Scientist: A lone tryptophan sits among the helices that form this binding site. The target is an IclR helix-turn-helix domain-containing protein from Bradyrhizobium, and the binder is a 78-residue minibinder.

The target sequence: MPQQPPKLYYIARLWIELSQQLERTMIPSTRARPSARSGLVQVGTAVFIGTVEDRPMTATNVADYIGIPRSTVIRHLRTLRRDGRVQEIGGALYRTSSRQLERMLRQDHRTAVKLVRSTSERLSRS

The starting binder: SDPLKETIRDALELLEELIERRKESGDDEEVRILRNSYRALERALEKLEENEDDDEVDAQAIVKLAFALHVIFRNYFV

A model of the two together, with the target as the first chain:
């Protein structure tokens, strides 16, 4: 009998597809070179996590959180702020903008929930 | 959100395993990054258990899961 793909295969598919969905939400497809898009998504995601936990982050906090250089984080924060995805608040803290929070709630989670549901079923069978 | 909770529990289990491996190899920076992801996911699971069928809670959990999956795979390919 052919062997079922390992759990890691299904998790890898989930990661790629969720990352693509987040990328579509956080980065307009025409603004960033492909090589920069992963860093922009990572920085945007870290800022989002801080925002929803009511612990907004400095550039240093983000750099420490995701493990990339602070200078790279600052560059990505400028891009995300220019595009209306994050906003700077007092004390050099960053939060996800209210507009971006609304986009993420409205646009992405139905498809992502469906994807997680199908992946969870495959994991249970492996 | 039952499938979402199950996926998060699986990811938490993988993160625990990776944290142990990186502690044994002395990679303190990666341990910190893995723990950041673990804590964010753990809090997401708590909120999902407290707030059944809440779209905002689901959406927040999915973003935290995506980050956790990124960190997990980075550890398998380095």
């Amino acid at each position: 009998m052919p062997q079922q793909p390992p759990k890691l295969y299904y998790i890898a598919r989930l990661w790629i597809e969720l990352s693509q969905q987040l990328e579509r939400t956080m980065i307009p497809s025409t603004r960033a070179r492909p090589s920069a898009r992963s860093g922009l998504v990572q920085v945007g995601t870290a800022v989002f996590i801080g925002t929803v936990e009511d612990r907004p982050m400095t550039a240093t906090n983000v750099a420490d959180y995701i493990g990339i250089p602070r200078s790279t984080v600052i560059r990505h924060l400028r891009t995300l702020r220019r595009d209306g995805r994050v906003q700077e608040i007092g004390g050099a803290l960053y939060r996800t903008s209210s507009r971006q929070l609304e986009r993420m709630l409205r646009q992405d989670h139905r498809t992502a929930v469906k994807l997680v549901r199908s992946t969870s079923e495959r994991l249970s069978r492996s | 959100s039952d499938p979402l909770k199950e996926t998060i529990r699986d990811a938490l289990e993988l993160l625990e395993e990776l944290i142990e491996r990186r502690k044994e190899s002395g990679d303190d920076e990666e341990v910190r990054i893995l723990r950041n992801s673990y804590r964010a996911l753990e809090r997401a699971l708590e909120k999902l258990e407290e707030n059944e069928d809440d779209d905002e809670v689901d959406a927040q959990a999915i973003v935290k899961l995506a980050f956790a999956l990124h960190v997990i795979f980075r550890n398998y390919f380095v």

Colleague: Every structure and binding effect here is computed, not measured. Each variant is compared with the parent, the best binder so far, and its changes carry forward only if it improves on that parent.

Scientist: In your opinion, does R32->H + I33->Y push the binder's affinity up or down?

Colleague: Neither direction, the prediction suggests. On helix 2, R32 only grazes target D64, whereas histidine hydrogen-bonds to its backbone. Tyrosine keeps the isoleucine's contacts with target I66 and G67 and adds Y65. The extra contacts bring no evident benefit.

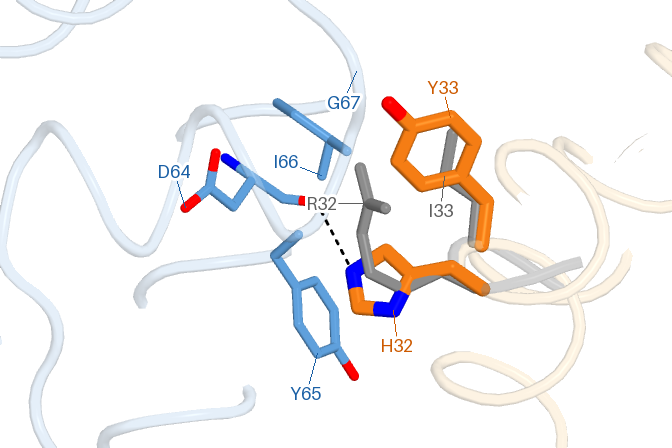
R32->H + I33->Y beside target D64, Y65, I66 and G67, with old side chains gray, new ones orange and target residues blue. The close-ups each come from a single predicted structure, whose polar contacts are dashed; a bond that most other predictions lack is treated as absent in the text.

Scientist: Does K47->Y + A59->N improve binding?

Colleague: No, predicted binding is worse. In the parent, K47 on helix 2 brushes target V52, and A59 on helix 3 rests against target L105 and H109. The variant cannot be placed reliably. A larger, polar asparagine may fit poorly beside that leucine, but either change could be responsible.

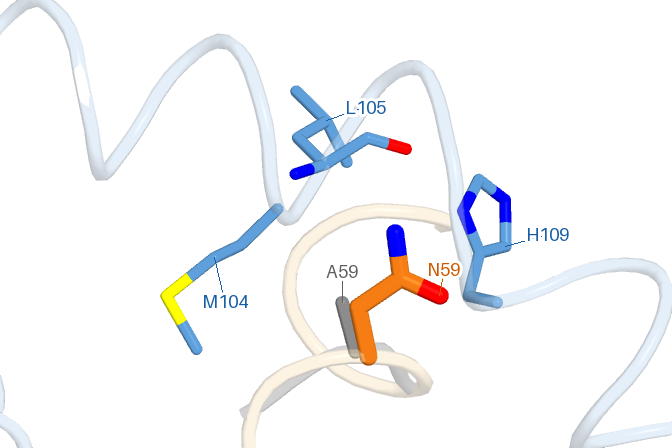
A59->N overlaid on the parent's pose, near target M104, L105 and H109.

Scientist: Would L14->F + I62->K make the binder better?

Colleague: Probably not; it looks worse, with no dependable modelled pose. Binder L14 on helix 1 hardly reaches target I11, while I62 on helix 3 sits against target A112 and V113. Putting a charge on that nonpolar patch is a plausible cause, though the phenylalanine may contribute.

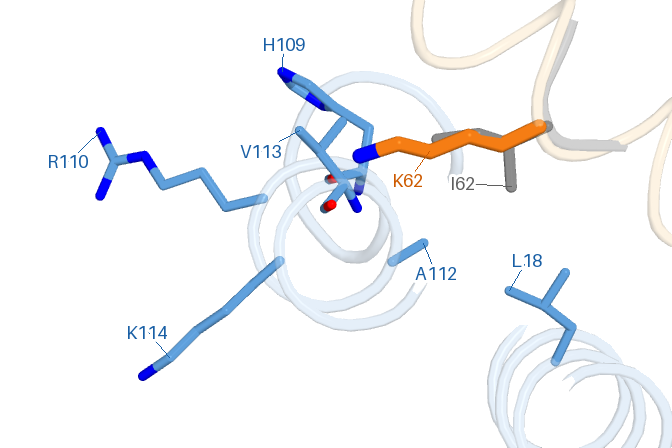
I62->K overlaid on the parent's pose, near target L18, A112 and V113.

Scientist: Is T7->V + F67->L + Y76->L predicted to be the better binder?

Colleague: Yes, predicted better, so it becomes the parent. On helix 1, valine keeps target V116 and adds S120, to which binder E6 now hydrogen-bonds. On helix 3, L67 trades target I49 for Q42 while retaining T45, Y65 and I66, and position 76 still meets target L8. Binder H70 loses its packing against the target tryptophan, W15. Aliphatic side chains may fit these surfaces better, but no single change can take the credit.

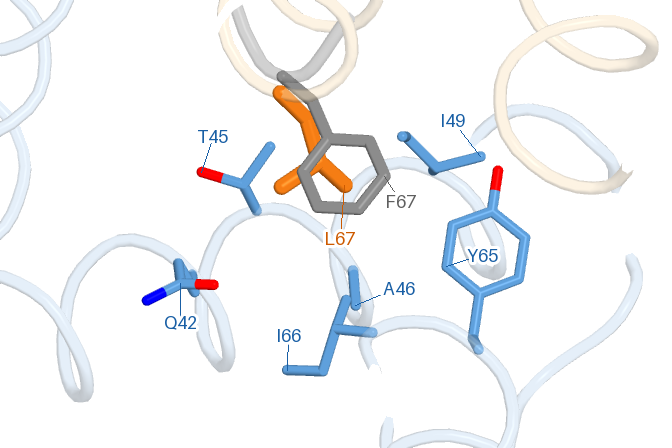
F67->L among target Q42, T45, I49, Y65 and I66.

Scientist: Which way does F73->Q + L76->A move affinity?

Colleague: Down, by prediction. In the parent, F73 on helix 3 lies across target L8, I11, A12 and W15, and binder L76 also touches that L8. The variant has no trustworthy pose, perhaps because it withdraws too much nonpolar surface from one patch.

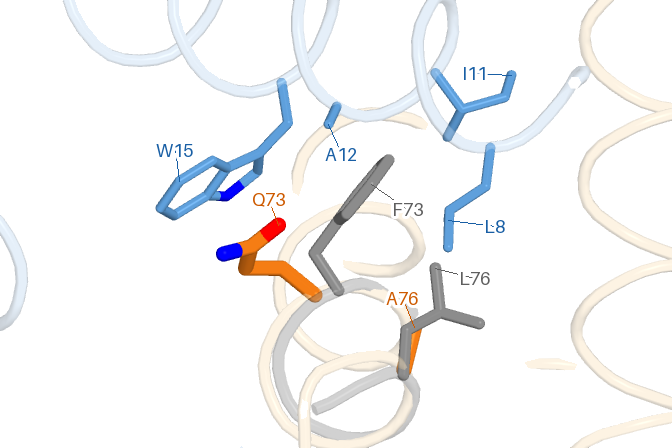
F73->Q + L76->A beside target L8, I11, A12 and W15.

Scientist: Does H70->D + F73->A improve binding?

Colleague: No, it makes predicted binding far worse. H70 on helix 3 hydrogen-bonds to target Q42, and binder F73 covers the patch around target W15. Both rings go and a charge arrives, but with no reliable placement I cannot say which matters.

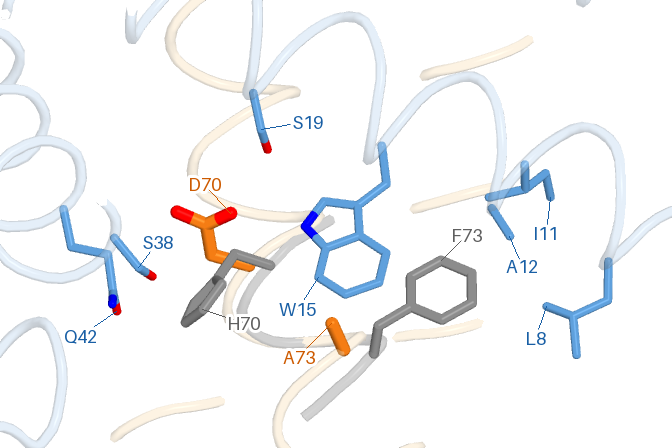
H70->D + F73->A overlaid on the parent's pose, near target L8, W15 and Q42.

Scientist: Would E6->H + I33->L make a better binder?

Colleague: Probably, yes; the prediction improves, and both changes carry forward. Histidine on helix 1 keeps the hydrogen bond to target S120 and also packs against it. Leucine meets target I66 and G67 as isoleucine does, and binder E56 gains contact with target L105. The ring's added packing may help, though its effect is not isolated.

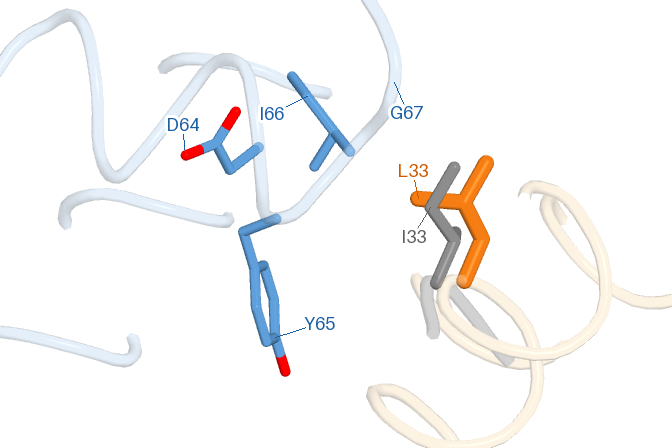
I33->L beside target D64, Y65, I66 and G67.

Scientist: Is the L48->M variant predicted to bind better?

Colleague: No, predicted worse. Neither side chain at this helix 2 position makes lasting contact with the target, so the contacts don't explain it.

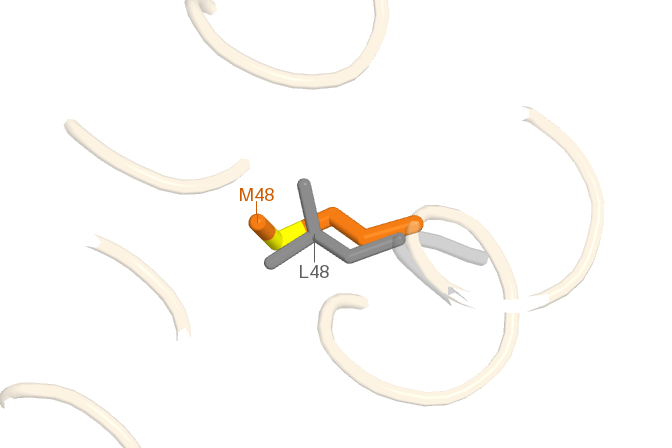
L48->M, with no target residue close enough to draw.

Scientist: I'd welcome your view on whether Q60->V sends affinity up or down.

Colleague: Up, by a large predicted margin, making this the new parent. Both residues, on helix 3, lean on target V52, and a compact hydrocarbon plausibly suits that valine better than a polar amide does. The interface also shifts. Binder H6 gains target L123 and S124, and binder N36 hydrogen-bonds to the backbone of target D64. Meanwhile binder V7 leaves target V116, L33 leaves target I66, and R43 loses its salt bridge to target E53.

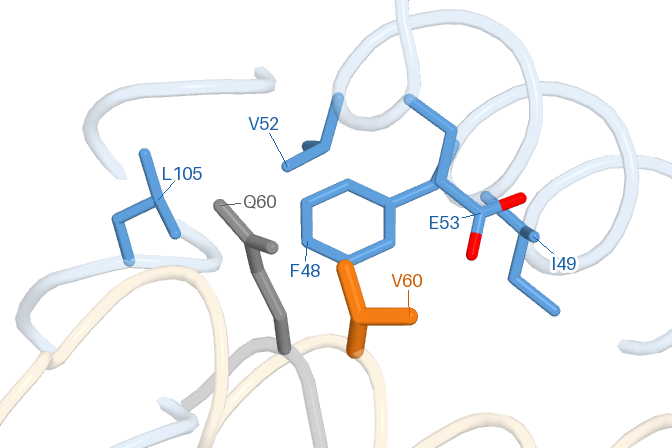
Q60->V near target F48, I49, V52 and E53.

Scientist: Does E56->K + H70->D improve binding?

Colleague: No, it's predicted to be roughly neutral. Lysine on helix 3 keeps target V52 but loses L105. Aspartate gives up histidine's packing on target Q42, yet hydrogen-bonds to both Q42 and W15. Binder N36 loses its hold on target Y65. So aspartate at 70 is tolerable in this setting, with binder F73 present.

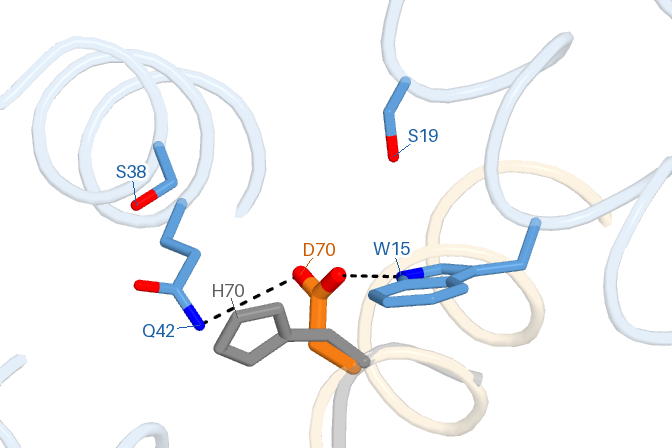
H70->D near target W15, S19, S38 and Q42.

Scientist: Would H6->Q + L76->M make the binder better?

Colleague: Probably not; it looks worse in the prediction. H6 hydrogen-bonds to target S120 and lies against S120, L123 and S124, while glutamine merely skims S120. Methionine retains leucine's contact with target L8. Losing the ring may be the cost, despite a new salt bridge from binder D10 to target K7, but methionine could share the blame.

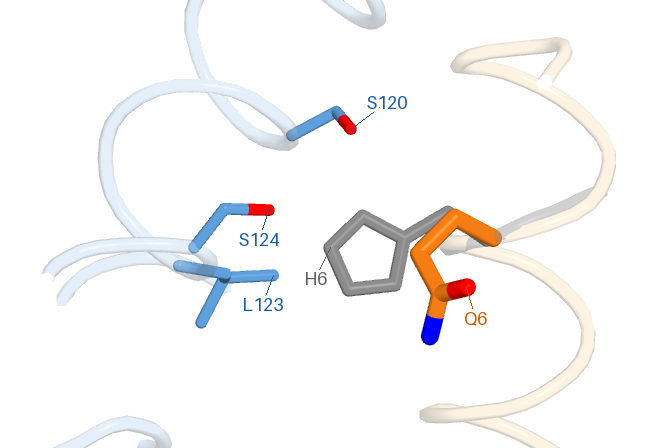
H6->Q beside target S120, L123 and S124.

Scientist: Is D55->E + F73->A predicted to be the better binder?

Colleague: No, predicted comparable. Either acid at 55, on helix 3, scarcely reaches target H109. Alanine keeps target W15 but gives up L8, I11 and A12. New contacts may compensate, including binder L14 with target L8 and binder D10 with target L123. The phenyl ring appears dispensable here.

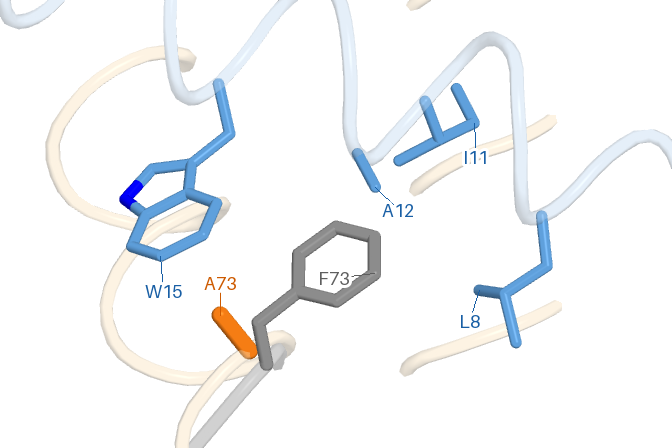
F73->A beside target L8, I11, A12 and W15.

Scientist: Do you expect V63->G + H70->N to raise or lower affinity?

Colleague: Raise it, according to the prediction, and this becomes the parent. Glycine on helix 3 surrenders most of valine's contact with target T45, F48 and I49, while binder A59 picks up F48 and binder L67 picks up T45. Asparagine still touches target Q42, but the hydrogen bond moves from Q42 to W15, whose indole NH is a donor. Smaller residues may let the helix settle differently, though I cannot separate their effects.

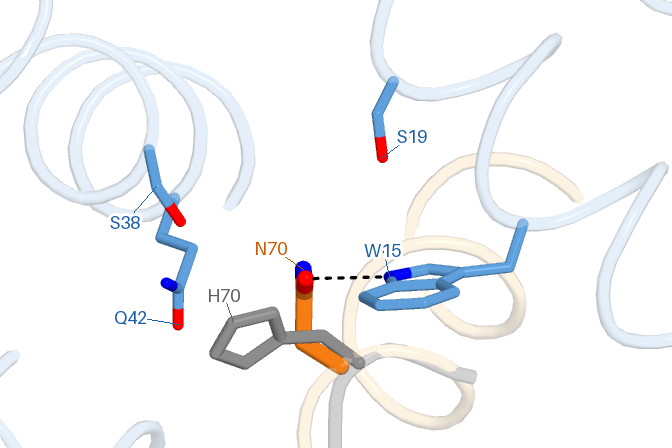
H70->N near target W15, S19, S38 and Q42.

Scientist: Does V60->I improve binding?

Colleague: No, the computed effect is roughly neutral. Both side chains rest on target V52 and E53. A branched hydrophobic residue seems sufficient, and the extra carbon finds no new partner.

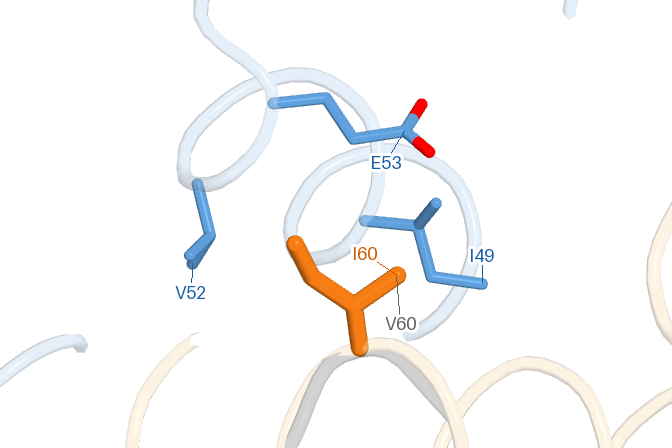
V60->I beside target I49, V52 and E53.

Scientist: Would I62->G + L76->S make a better binder?

Colleague: Probably not; predicted binding is far worse. I62 packs against target L18 and A112, whereas glycine hardly reaches L18. Serine likewise all but loses leucine's contact with target L8, and binder N70 loses its bond to target W15. Stripping hydrophobic side chains from two parts of helix 3 probably loosens its fit.

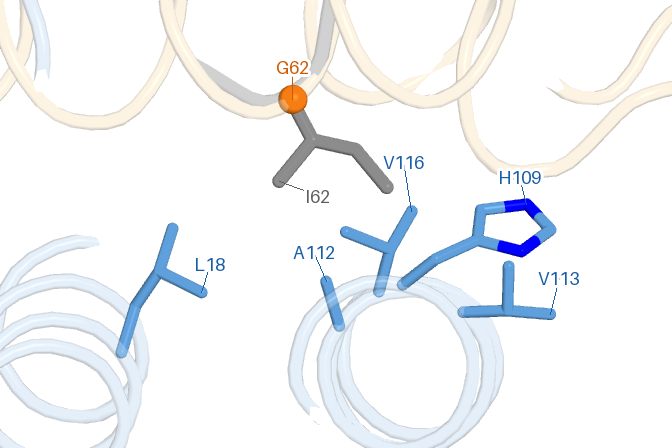
I62->G near target L18, A112, V113 and V116.

Scientist: Is K64->Y + L67->W predicted to bind better?

Colleague: No, predicted far worse. Tyrosine on helix 3 keeps target I49 but replaces lysine's salt bridge to target E53 with a hydrogen bond. Tryptophan retains target Y65 and I66 but loses Q42, T45 and A46. Binder N36 and N70 also lose hydrogen bonds. The bulky indole may not fit where leucine does, and the missing charge pair could add to the damage.

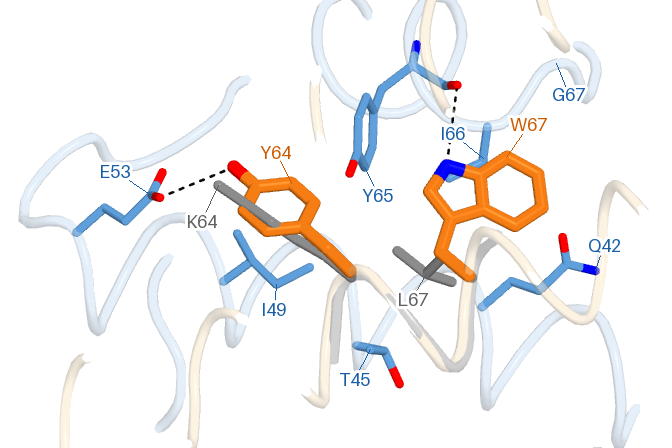
K64->Y + L67->W among target Q42, T45, I49, E53, Y65 and I66.

Scientist: What's your opinion of L12->M + E30->T: affinity up or down?

Colleague: Neither, it seems from the prediction. These positions, on helices 1 and 2, have no persistent target contact before or after. Elsewhere, binder L33 gains target I66, and binder R32 loses its bond to the backbone of target D64.

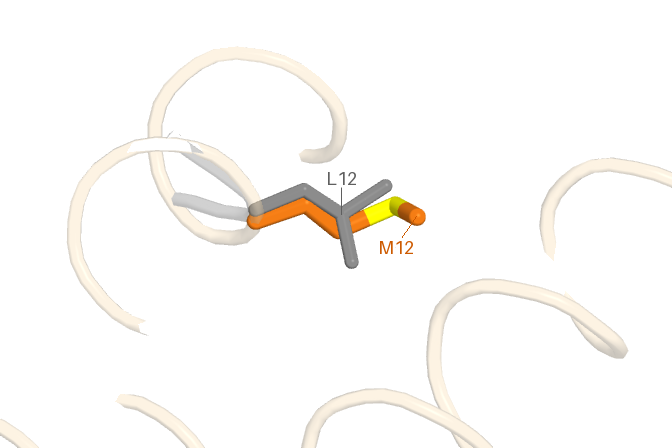
L12->M, with no target residue near enough to show.

Scientist: Does L4->V + L33->Y + D55->G improve binding?

Colleague: No, modelled binding stays about level. Position 4 on helix 1 still meets target V116, tyrosine adds target D64 to the existing G67 contact, and position 55 remains at the fringe of target H109. Binder I62 gains target V113 and V116 while N70 loses its bond to target W15, so gains and losses may cancel.

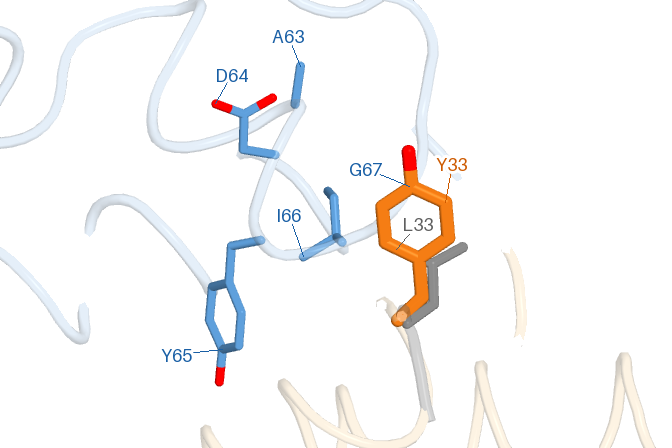
L33->Y beside target D64, Y65, I66 and G67.

Scientist: Would E56->M + F73->I make the binder better?

Colleague: Probably not; the prediction looks unchanged. Methionine keeps target V52 and adds L105. Isoleucine holds target A12 and W15 but lets go of L8 and I11, and binder N70 loses its bond to W15. Again a smaller nonpolar residue seems acceptable at 73.

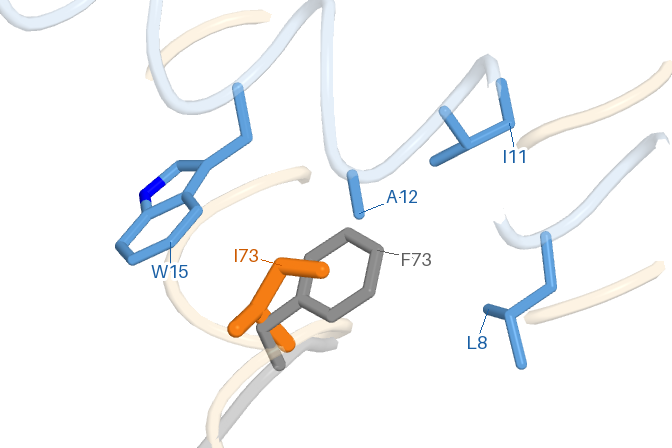
F73->I beside target L8, I11, A12 and W15.

Scientist: Which design comes out best overall?

Colleague: The one carrying E6->H + T7->V + I33->L + Q60->V + V63->G + F67->L + H70->N + Y76->L. It is predicted to bind far better than the start, with a confidently modelled interface.

Its sequence: SDPLKHVIRDALELLEELIERRKESGDDEEVRLLRNSYRALERALEKLEENEDDDEVDAVAIGKLALALNVIFRNLFV

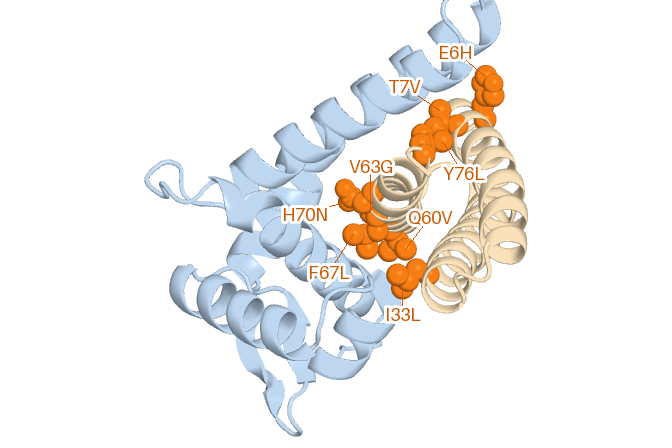
The final complex, with the target pale blue, the binder pale orange and side chains that differ from the start as orange spheres.

Scientist: So what does this target want from a binder?

Colleague: The predictions favor a largely nonpolar face on helix 3. The clearest lesson is valine or isoleucine at binder position 60, against target V52. From combined changes, and so less certainly, they favor isoleucine at 62 against target L18 and A112, leucine at 67 between target T45 and Y65, and leucine at 76 on target L8. Position 73, over target W15, can take nonpolar residues of several sizes, depending on context.

Around that face, they favor lysine at 64 opposite target E53, a compact hydrogen-bonding residue at 70 near target W15 and Q42, and histidine at 6 on target S120. Binder positions 33, 55 and 56 look permissive.

They argue against charge or glycine at 62, small residues at 76, and large aromatics at 64 and 67 together, although none of these is tested alone. They also disfavor methionine at 48, a reminder that a position without steady target contact can still affect predicted binding.